# Side-chain edits in a minibinder against an archaeal TerB family protein

The target, an archaeal TerB family tellurite resistance protein, has the sequence: MALEPSRGLYLYLRTLNEALGDGIVTNDEAQILKVLANALGVRPSETAECLSVARGESVNPFDELEEDYSGHRMGDVTTYQTALIAALDDEVISEDEWSMLNSLRTLIGLQKDQHTMIEEAIRSMEDVDRTGLRRIERLNRFNTVCPY

The starting design, a 94-residue minibinder, has the sequence: SKELAEGYIDFFDFFELLMNVIKRRLKEGAEVTKSEINQAEVFIEQAEKLIKEAEEEGIFEDEEDLEDAKKKLKNARKVLKLQKKKYNEQLAAQ

The site is mostly helical. Binder helix 1 lies across a nonpolar patch formed by target Met117, Ala121, Ile122 and Met125, and extends to target Arg141, Phe142 and Val145. The target's polar Gln81 and acidic Glu120 border this patch. Binder helix 2 meets target Asp113, Gln114 and Ile118 near its start, and target Met74 and Val77 further along.

All structures and outcomes here are predictions from a modelled interface, not measurements. Each mutant carries edits to the binder and is compared with the incumbent, the best design so far, from which it is made.

## Valine 79 to isoleucine

Changing valine 79 to isoleucine leaves the ranking about the same. The position lies in binder helix 3, and neither side chain keeps up any contact with the target, which probably explains why the extra carbon matters so little.

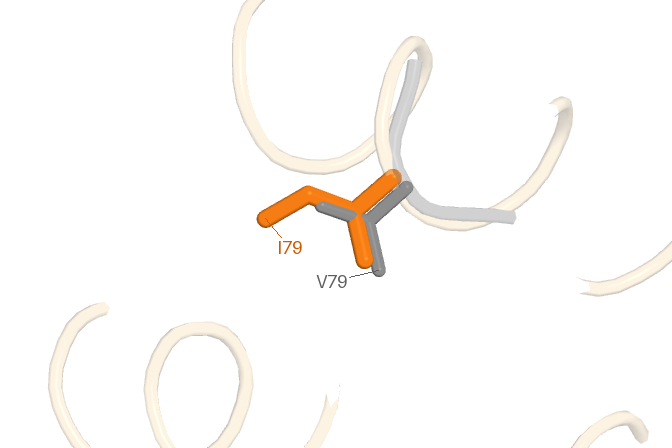
Valine 79 to isoleucine, with the old side chain gray and the new one orange; target residues, blue in close-ups, are too distant to appear. The close-ups each come from a single predicted structure, whose polar contacts are dashed; the description keeps to bonds found in a majority of the models.

## Valine 21 to alanine

The valine 21 to alanine mutant ranks lower. In helix 1, binder Val21 rests against target Met117, Glu120 and Ala121, whereas the mutant cannot be placed reliably on the target. The valine's methyl branches plausibly fill space that alanine leaves empty.

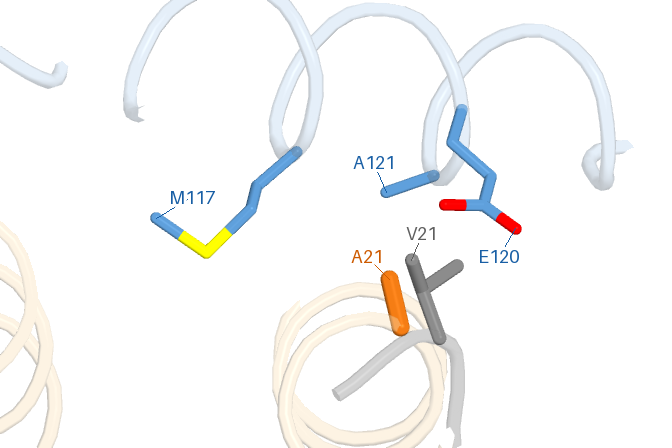
Valine 21 to alanine, beside target Met117, Glu120 and Ala121.

## Glutamate 45 to lysine

Glutamate 45 to lysine comes out roughly level with the incumbent. Either side chain only grazes target Met74 from helix 2, so charge seems unimportant here. Elsewhere, binder Arg25 reaches target Met117 without evident benefit.

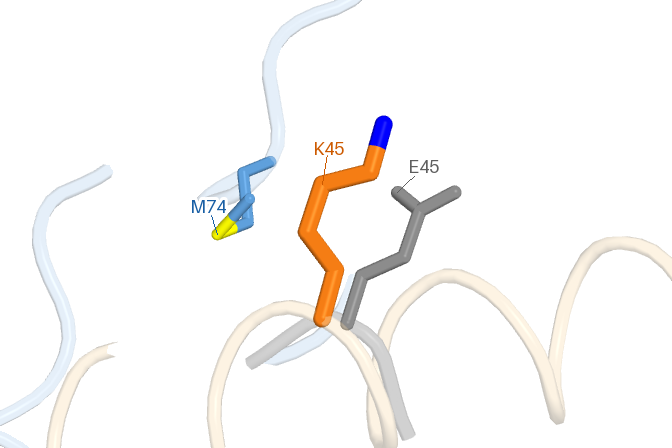
Glutamate 45 to lysine, near target Met74.

## Leucine 4 to tryptophan

With leucine 4 to tryptophan, the ranking hardly moves. Binder Leu4, early in helix 1, brushes target Thr144 and Val145, and the larger ring settles more fully against Val145. Target Met117 meanwhile exchanges binder Gln39 for Arg25 as a partner. This edge of the site appears to accept bulk without rewarding it.

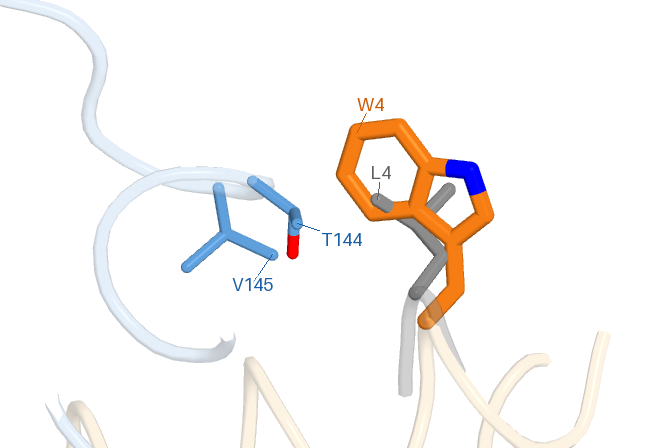
Leucine 4 to tryptophan, with target Thr144 and Val145.

## Glutamate 6 to tyrosine

Glutamate 6 to tyrosine ranks about even with the incumbent. Binder Glu6, in helix 1, lies against target Arg141 and forms a salt bridge with it, while tyrosine keeps only the packing. Either the bridge is dispensable or the ring compensates for it.

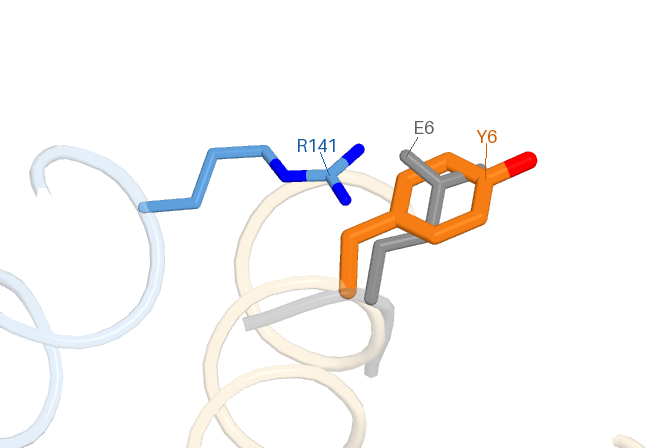
Glutamate 6 to tyrosine, next to target Arg141.

## Phenylalanine 14 to threonine

Phenylalanine 14 to threonine ranks far worse. The ring projects from helix 1 into a pocket lined by target Gln81, Ala121, Ile122 and Met125, and with threonine no convincing complex is predicted. A short, partly polar side chain probably cannot fill this largely hydrophobic space.

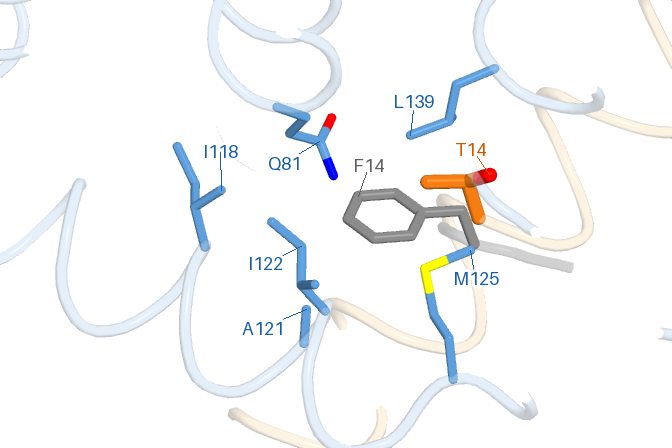
Phenylalanine 14 to threonine, among target Gln81, Ala121, Ile122 and Met125.

## Glutamate 6 to arginine and phenylalanine 11 to isoleucine

Together, glutamate 6 to arginine and phenylalanine 11 to isoleucine come out behind in the prediction. In the incumbent's helix 1, Glu6 pairs with target Arg141, and Phe11 covers target Phe142 and Cys146. The mutant's placement is uncertain. Repulsion between arginines and loss of aromatic packing are both plausible causes, and this pairing cannot separate them.

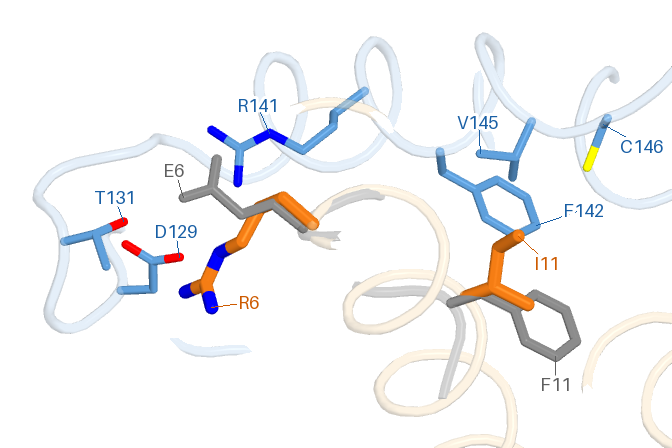
Glutamate 6 to arginine and phenylalanine 11 to isoleucine, with target Arg141, Phe142 and Cys146.

## Leucine 17 to tyrosine

The ranking is essentially unchanged by leucine 17 to tyrosine. Both side chains reach from helix 1 to target Ser124 and Met125, suggesting room for a ring but little to gain from one.

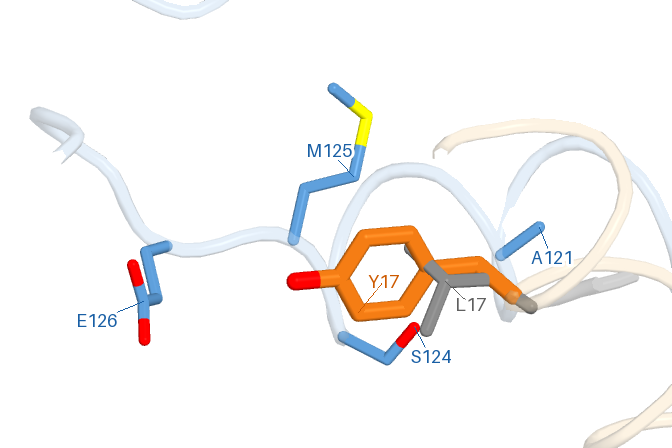
Leucine 17 to tyrosine, beside target Ser124 and Met125.

## Phenylalanine 14 to tyrosine

Phenylalanine 14 to tyrosine ranks about level, so the starting design remains the incumbent. The ring keeps its neighbours in the pocket and adds a hydrogen bond to target Gln81, while binder Arg25 meets target Met117. The new bond may only repay the cost of taking a hydroxyl out of water.

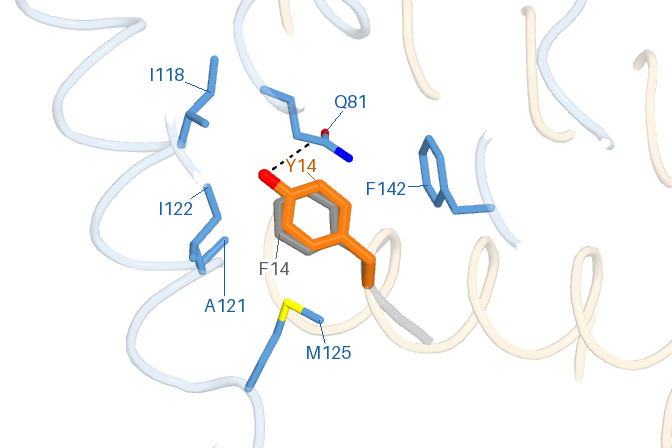
Phenylalanine 14 to tyrosine, with target Gln81, Ala121, Ile122 and Met125.

## Leucine 18 to lysine

Leucine 18 to lysine ranks far higher and becomes the incumbent. Binder Leu18, in helix 1, makes nonpolar contact with target Met117 and Ala121. Lysine gives up the methionine, stays against the alanine, and extends along target Gln81 to form a hydrogen bond with it. A hydrocarbon stem with a polar tip seems well suited to this border between nonpolar and polar surface.

Changes along helix 2 may also matter: binder Glu45 closes on target Met74, binder Gln46 hydrogen bonds to target Thr78, and binder Gln39 leaves target Ile118.

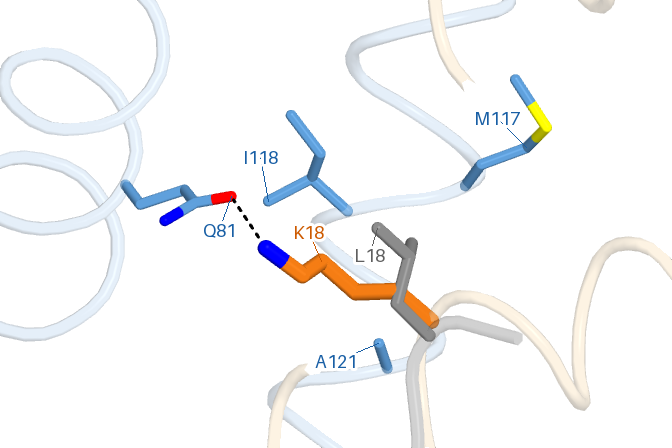
Leucine 18 to lysine, among target Gln81, Met117, Ile118 and Ala121.

## Leucine 4 to lysine

The leucine 4 to lysine mutant ranks worse. Binder Leu4 now sits against target Val145, which lysine only skims, and a new contact between binder Leu50 and target Pro147 does not make up the difference. Since tryptophan is tolerated in the starting design, the position appears to prefer a hydrophobic side chain.

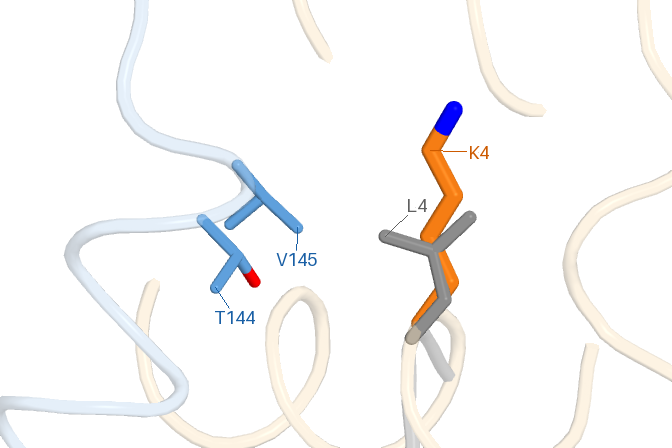
Leucine 4 to lysine, near target Thr144 and Val145.

## Phenylalanine 14 to tyrosine and glutamine 39 to phenylalanine

Combining phenylalanine 14 to tyrosine with glutamine 39 to phenylalanine puts the mutant far behind in the prediction. Binder Tyr14 retains target Gln81 and Met125 but loses Ala121 and Ile122, and binder Lys18 no longer lies along target Gln81. In helix 2, binder Phe39 adds target Val77, Leu110 and Ile118 to the glutamine's partners, Gln114 and Met117.

The ring at position 39 may wedge the binder out of place, or tyrosine, neutral alongside binder Leu18, may crowd Lys18. Neither edit can be blamed alone, but broader contact at one position evidently does not ensure a better rank.

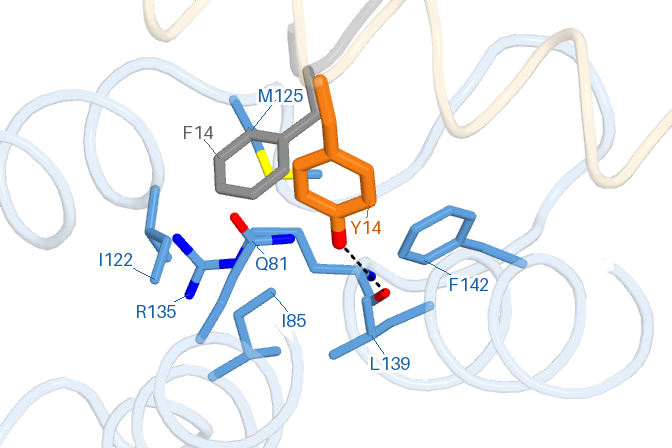
Phenylalanine 14 to tyrosine in the double mutant, with target Gln81, Ile122, Met125 and Phe142.

## Glutamine 39 to leucine

Glutamine 39 to leucine ranks better and is carried forward. Leucine keeps the contacts with target Gln114 and Met117 and adds Ile118, so a nonpolar side chain of moderate size seems to match this surface better than an amide. The gain comes even though binder Glu6 loses its packing against target Arg141 and binder Ile22 parts from target Met117.

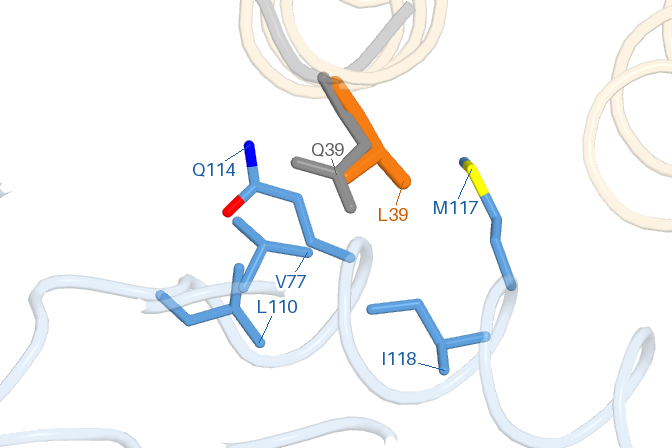
Glutamine 39 to leucine, among target Val77, Gln114, Met117 and Ile118.

## Phenylalanine 14 to isoleucine and phenylalanine 43 to glutamine

Phenylalanine 14 to isoleucine with phenylalanine 43 to glutamine comes out ahead in the prediction, and both edits are kept. Binder Ile14 holds target Gln81, Ile122 and Met125 while giving up Ala121 and Phe142. In helix 2, position 43 stays marginal to target Val77 and Gln81, exchanging a glancing contact with target Ile118 for one with Thr78.

Elsewhere, binder Leu17 reaches target Ala121, binder Glu6 again lies against target Arg141, and binder Asn38 hydrogen bonds to target Gln114, although binder Gln46 loses its bond to the backbone of target Met74. Smaller side chains may let the helices seat better, but the share due to each edit is unknown.

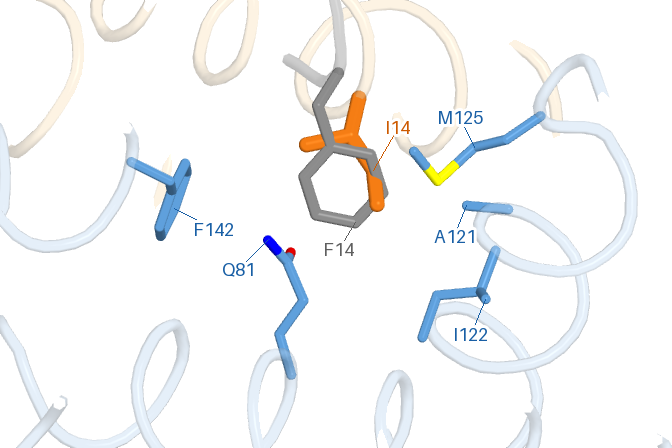
Phenylalanine 14 to isoleucine, with target Gln81, Ala121, Ile122, Met125 and Phe142.

## Glycine 7 to alanine

Changing glycine 7 to alanine lowers the ranking. In helix 1, binder Gly7 makes only faint contact with target Arg141, Phe142 and Val145, whereas alanine presses against target Arg141 and Thr144. Binder Phe11 trades target Phe142 for Val145, binder Asp10 picks up that phenylalanine, and binder Leu39 loses target Ile118. Alanine usually stabilizes a helix relative to glycine, but here its methyl group may obstruct a close approach.

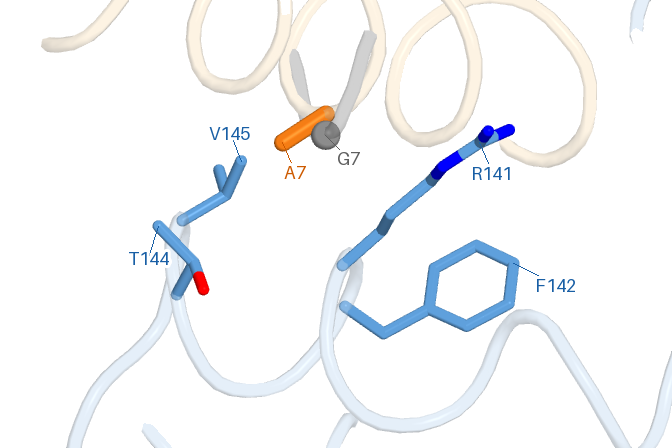
Glycine 7 to alanine, facing target Arg141, Phe142, Thr144 and Val145.

## Glutamate 3 to tryptophan and lysine 18 to leucine

The mutant carrying glutamate 3 to tryptophan and lysine 18 to leucine ranks lower. Position 3, at the start of helix 1, switches from target Arg141 to Asn140. Binder Leu18 regains target Met117 but cannot hydrogen bond to target Gln81, which binder Ile14 also leaves, and contacts shift around binder Phe11 and Ser35. Losing the lysine is a likely cause, given its effect as a single edit, though tryptophan may contribute.

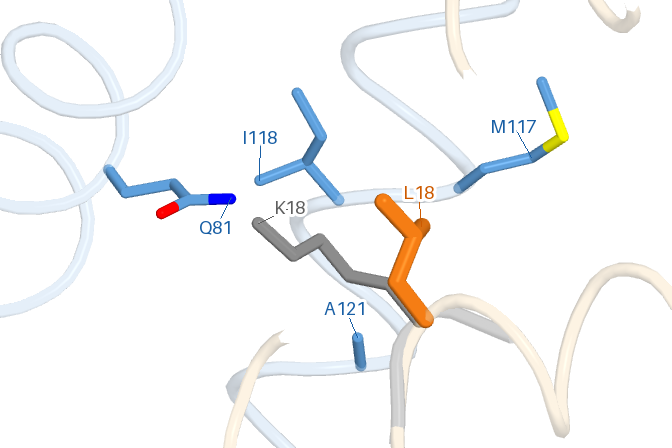
Lysine 18 to leucine, beside target Gln81, Met117, Ile118 and Ala121.

## Arginine 24 to glutamate and serine 35 to glutamate

Arginine 24 to glutamate plus serine 35 to glutamate ranks far lower. In the incumbent, Arg24 of helix 1 forms a salt bridge with target Glu120. Binder Ser35, in helix 2, nestles against target Gln111 and Gln114, hydrogen bonding to target Asp113 and, through the backbone, to Gln114. The mutant yields no dependable arrangement on the target. Each edit puts negative charge near an acidic target residue, so repulsion at either or both could be responsible.

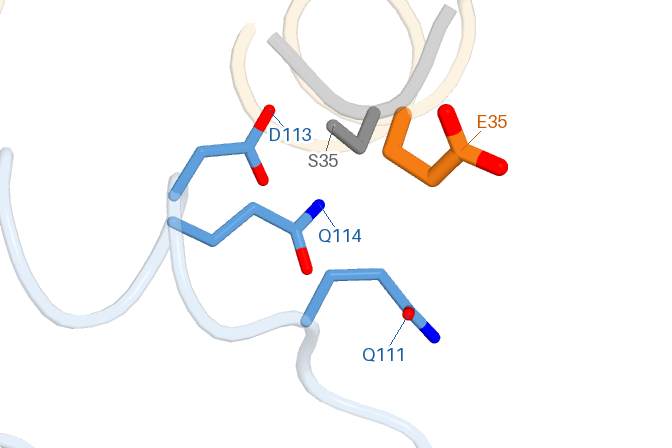
Serine 35 to glutamate, overlaid on the incumbent's pose, with target Gln111, Asp113 and Gln114.

## Glutamine 46 to serine

Glutamine 46 to serine falls far behind in the prediction. Both side chains contact target Met74 from helix 2, so the contacts do not explain the drop.

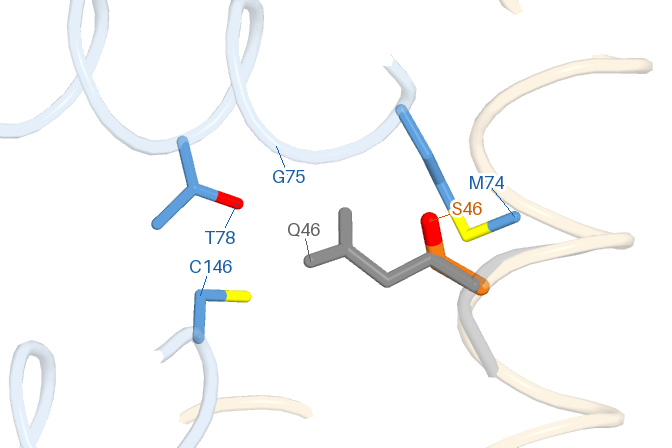
Glutamine 46 to serine, near target Met74, Gly75, Thr78 and Cys146.

## The resulting design

The best design overall combines leucine 18 to lysine, glutamine 39 to leucine, phenylalanine 14 to isoleucine and phenylalanine 43 to glutamine. It ranks far higher than the starting design, and its interface is predicted with confidence.

Its sequence is: SKELAEGYIDFFDIFELKMNVIKRRLKEGAEVTKSEINLAEVQIEQAEKLIKEAEEEGIFEDEEDLEDAKKKLKNARKVLKLQKKKYNEQLAAQ

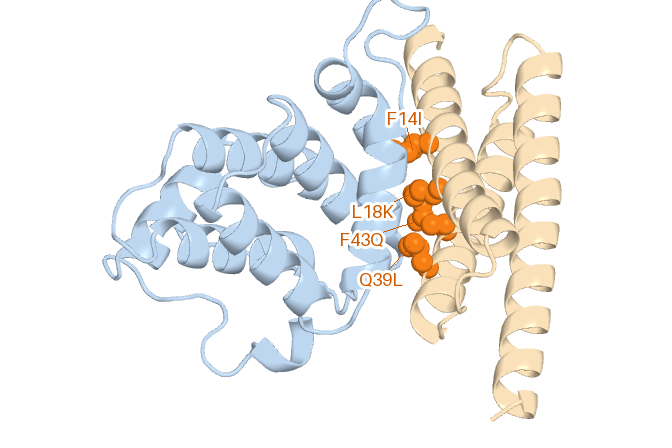
The whole complex, with the target pale blue, the binder pale orange and side chains that differ from the start as orange spheres.

## What the target asks of a binder

The predictions favor a hydrophobic face on binder helix 1, with Ile14, Leu17 and Val21 covering the target from Met117 to Met125. Position 14 appears to need substantial nonpolar bulk, though not a ring, at least alongside binder Gln43. The clearest single gain comes from lysine at position 18, which spans target Ala121 and hydrogen bonds to target Gln81. On helix 2, leucine is favored at position 39, facing target Met117 and Ile118, and glutamine is strongly preferred to serine at position 46.

Around this core, the predictions favor a hydrophobic residue at binder position 4 and glycine at position 7. Paired edits suggest, less firmly, keeping binder Phe11 against target Phe142, binder Arg24 opposite target Glu120, and binder Ser35 beside target Asp113. The binder changes to avoid are small side chains at positions 14 and 21, tyrosine 14 combined with phenylalanine 39, and glutamates placed together opposite the target's Asp113 and Glu120.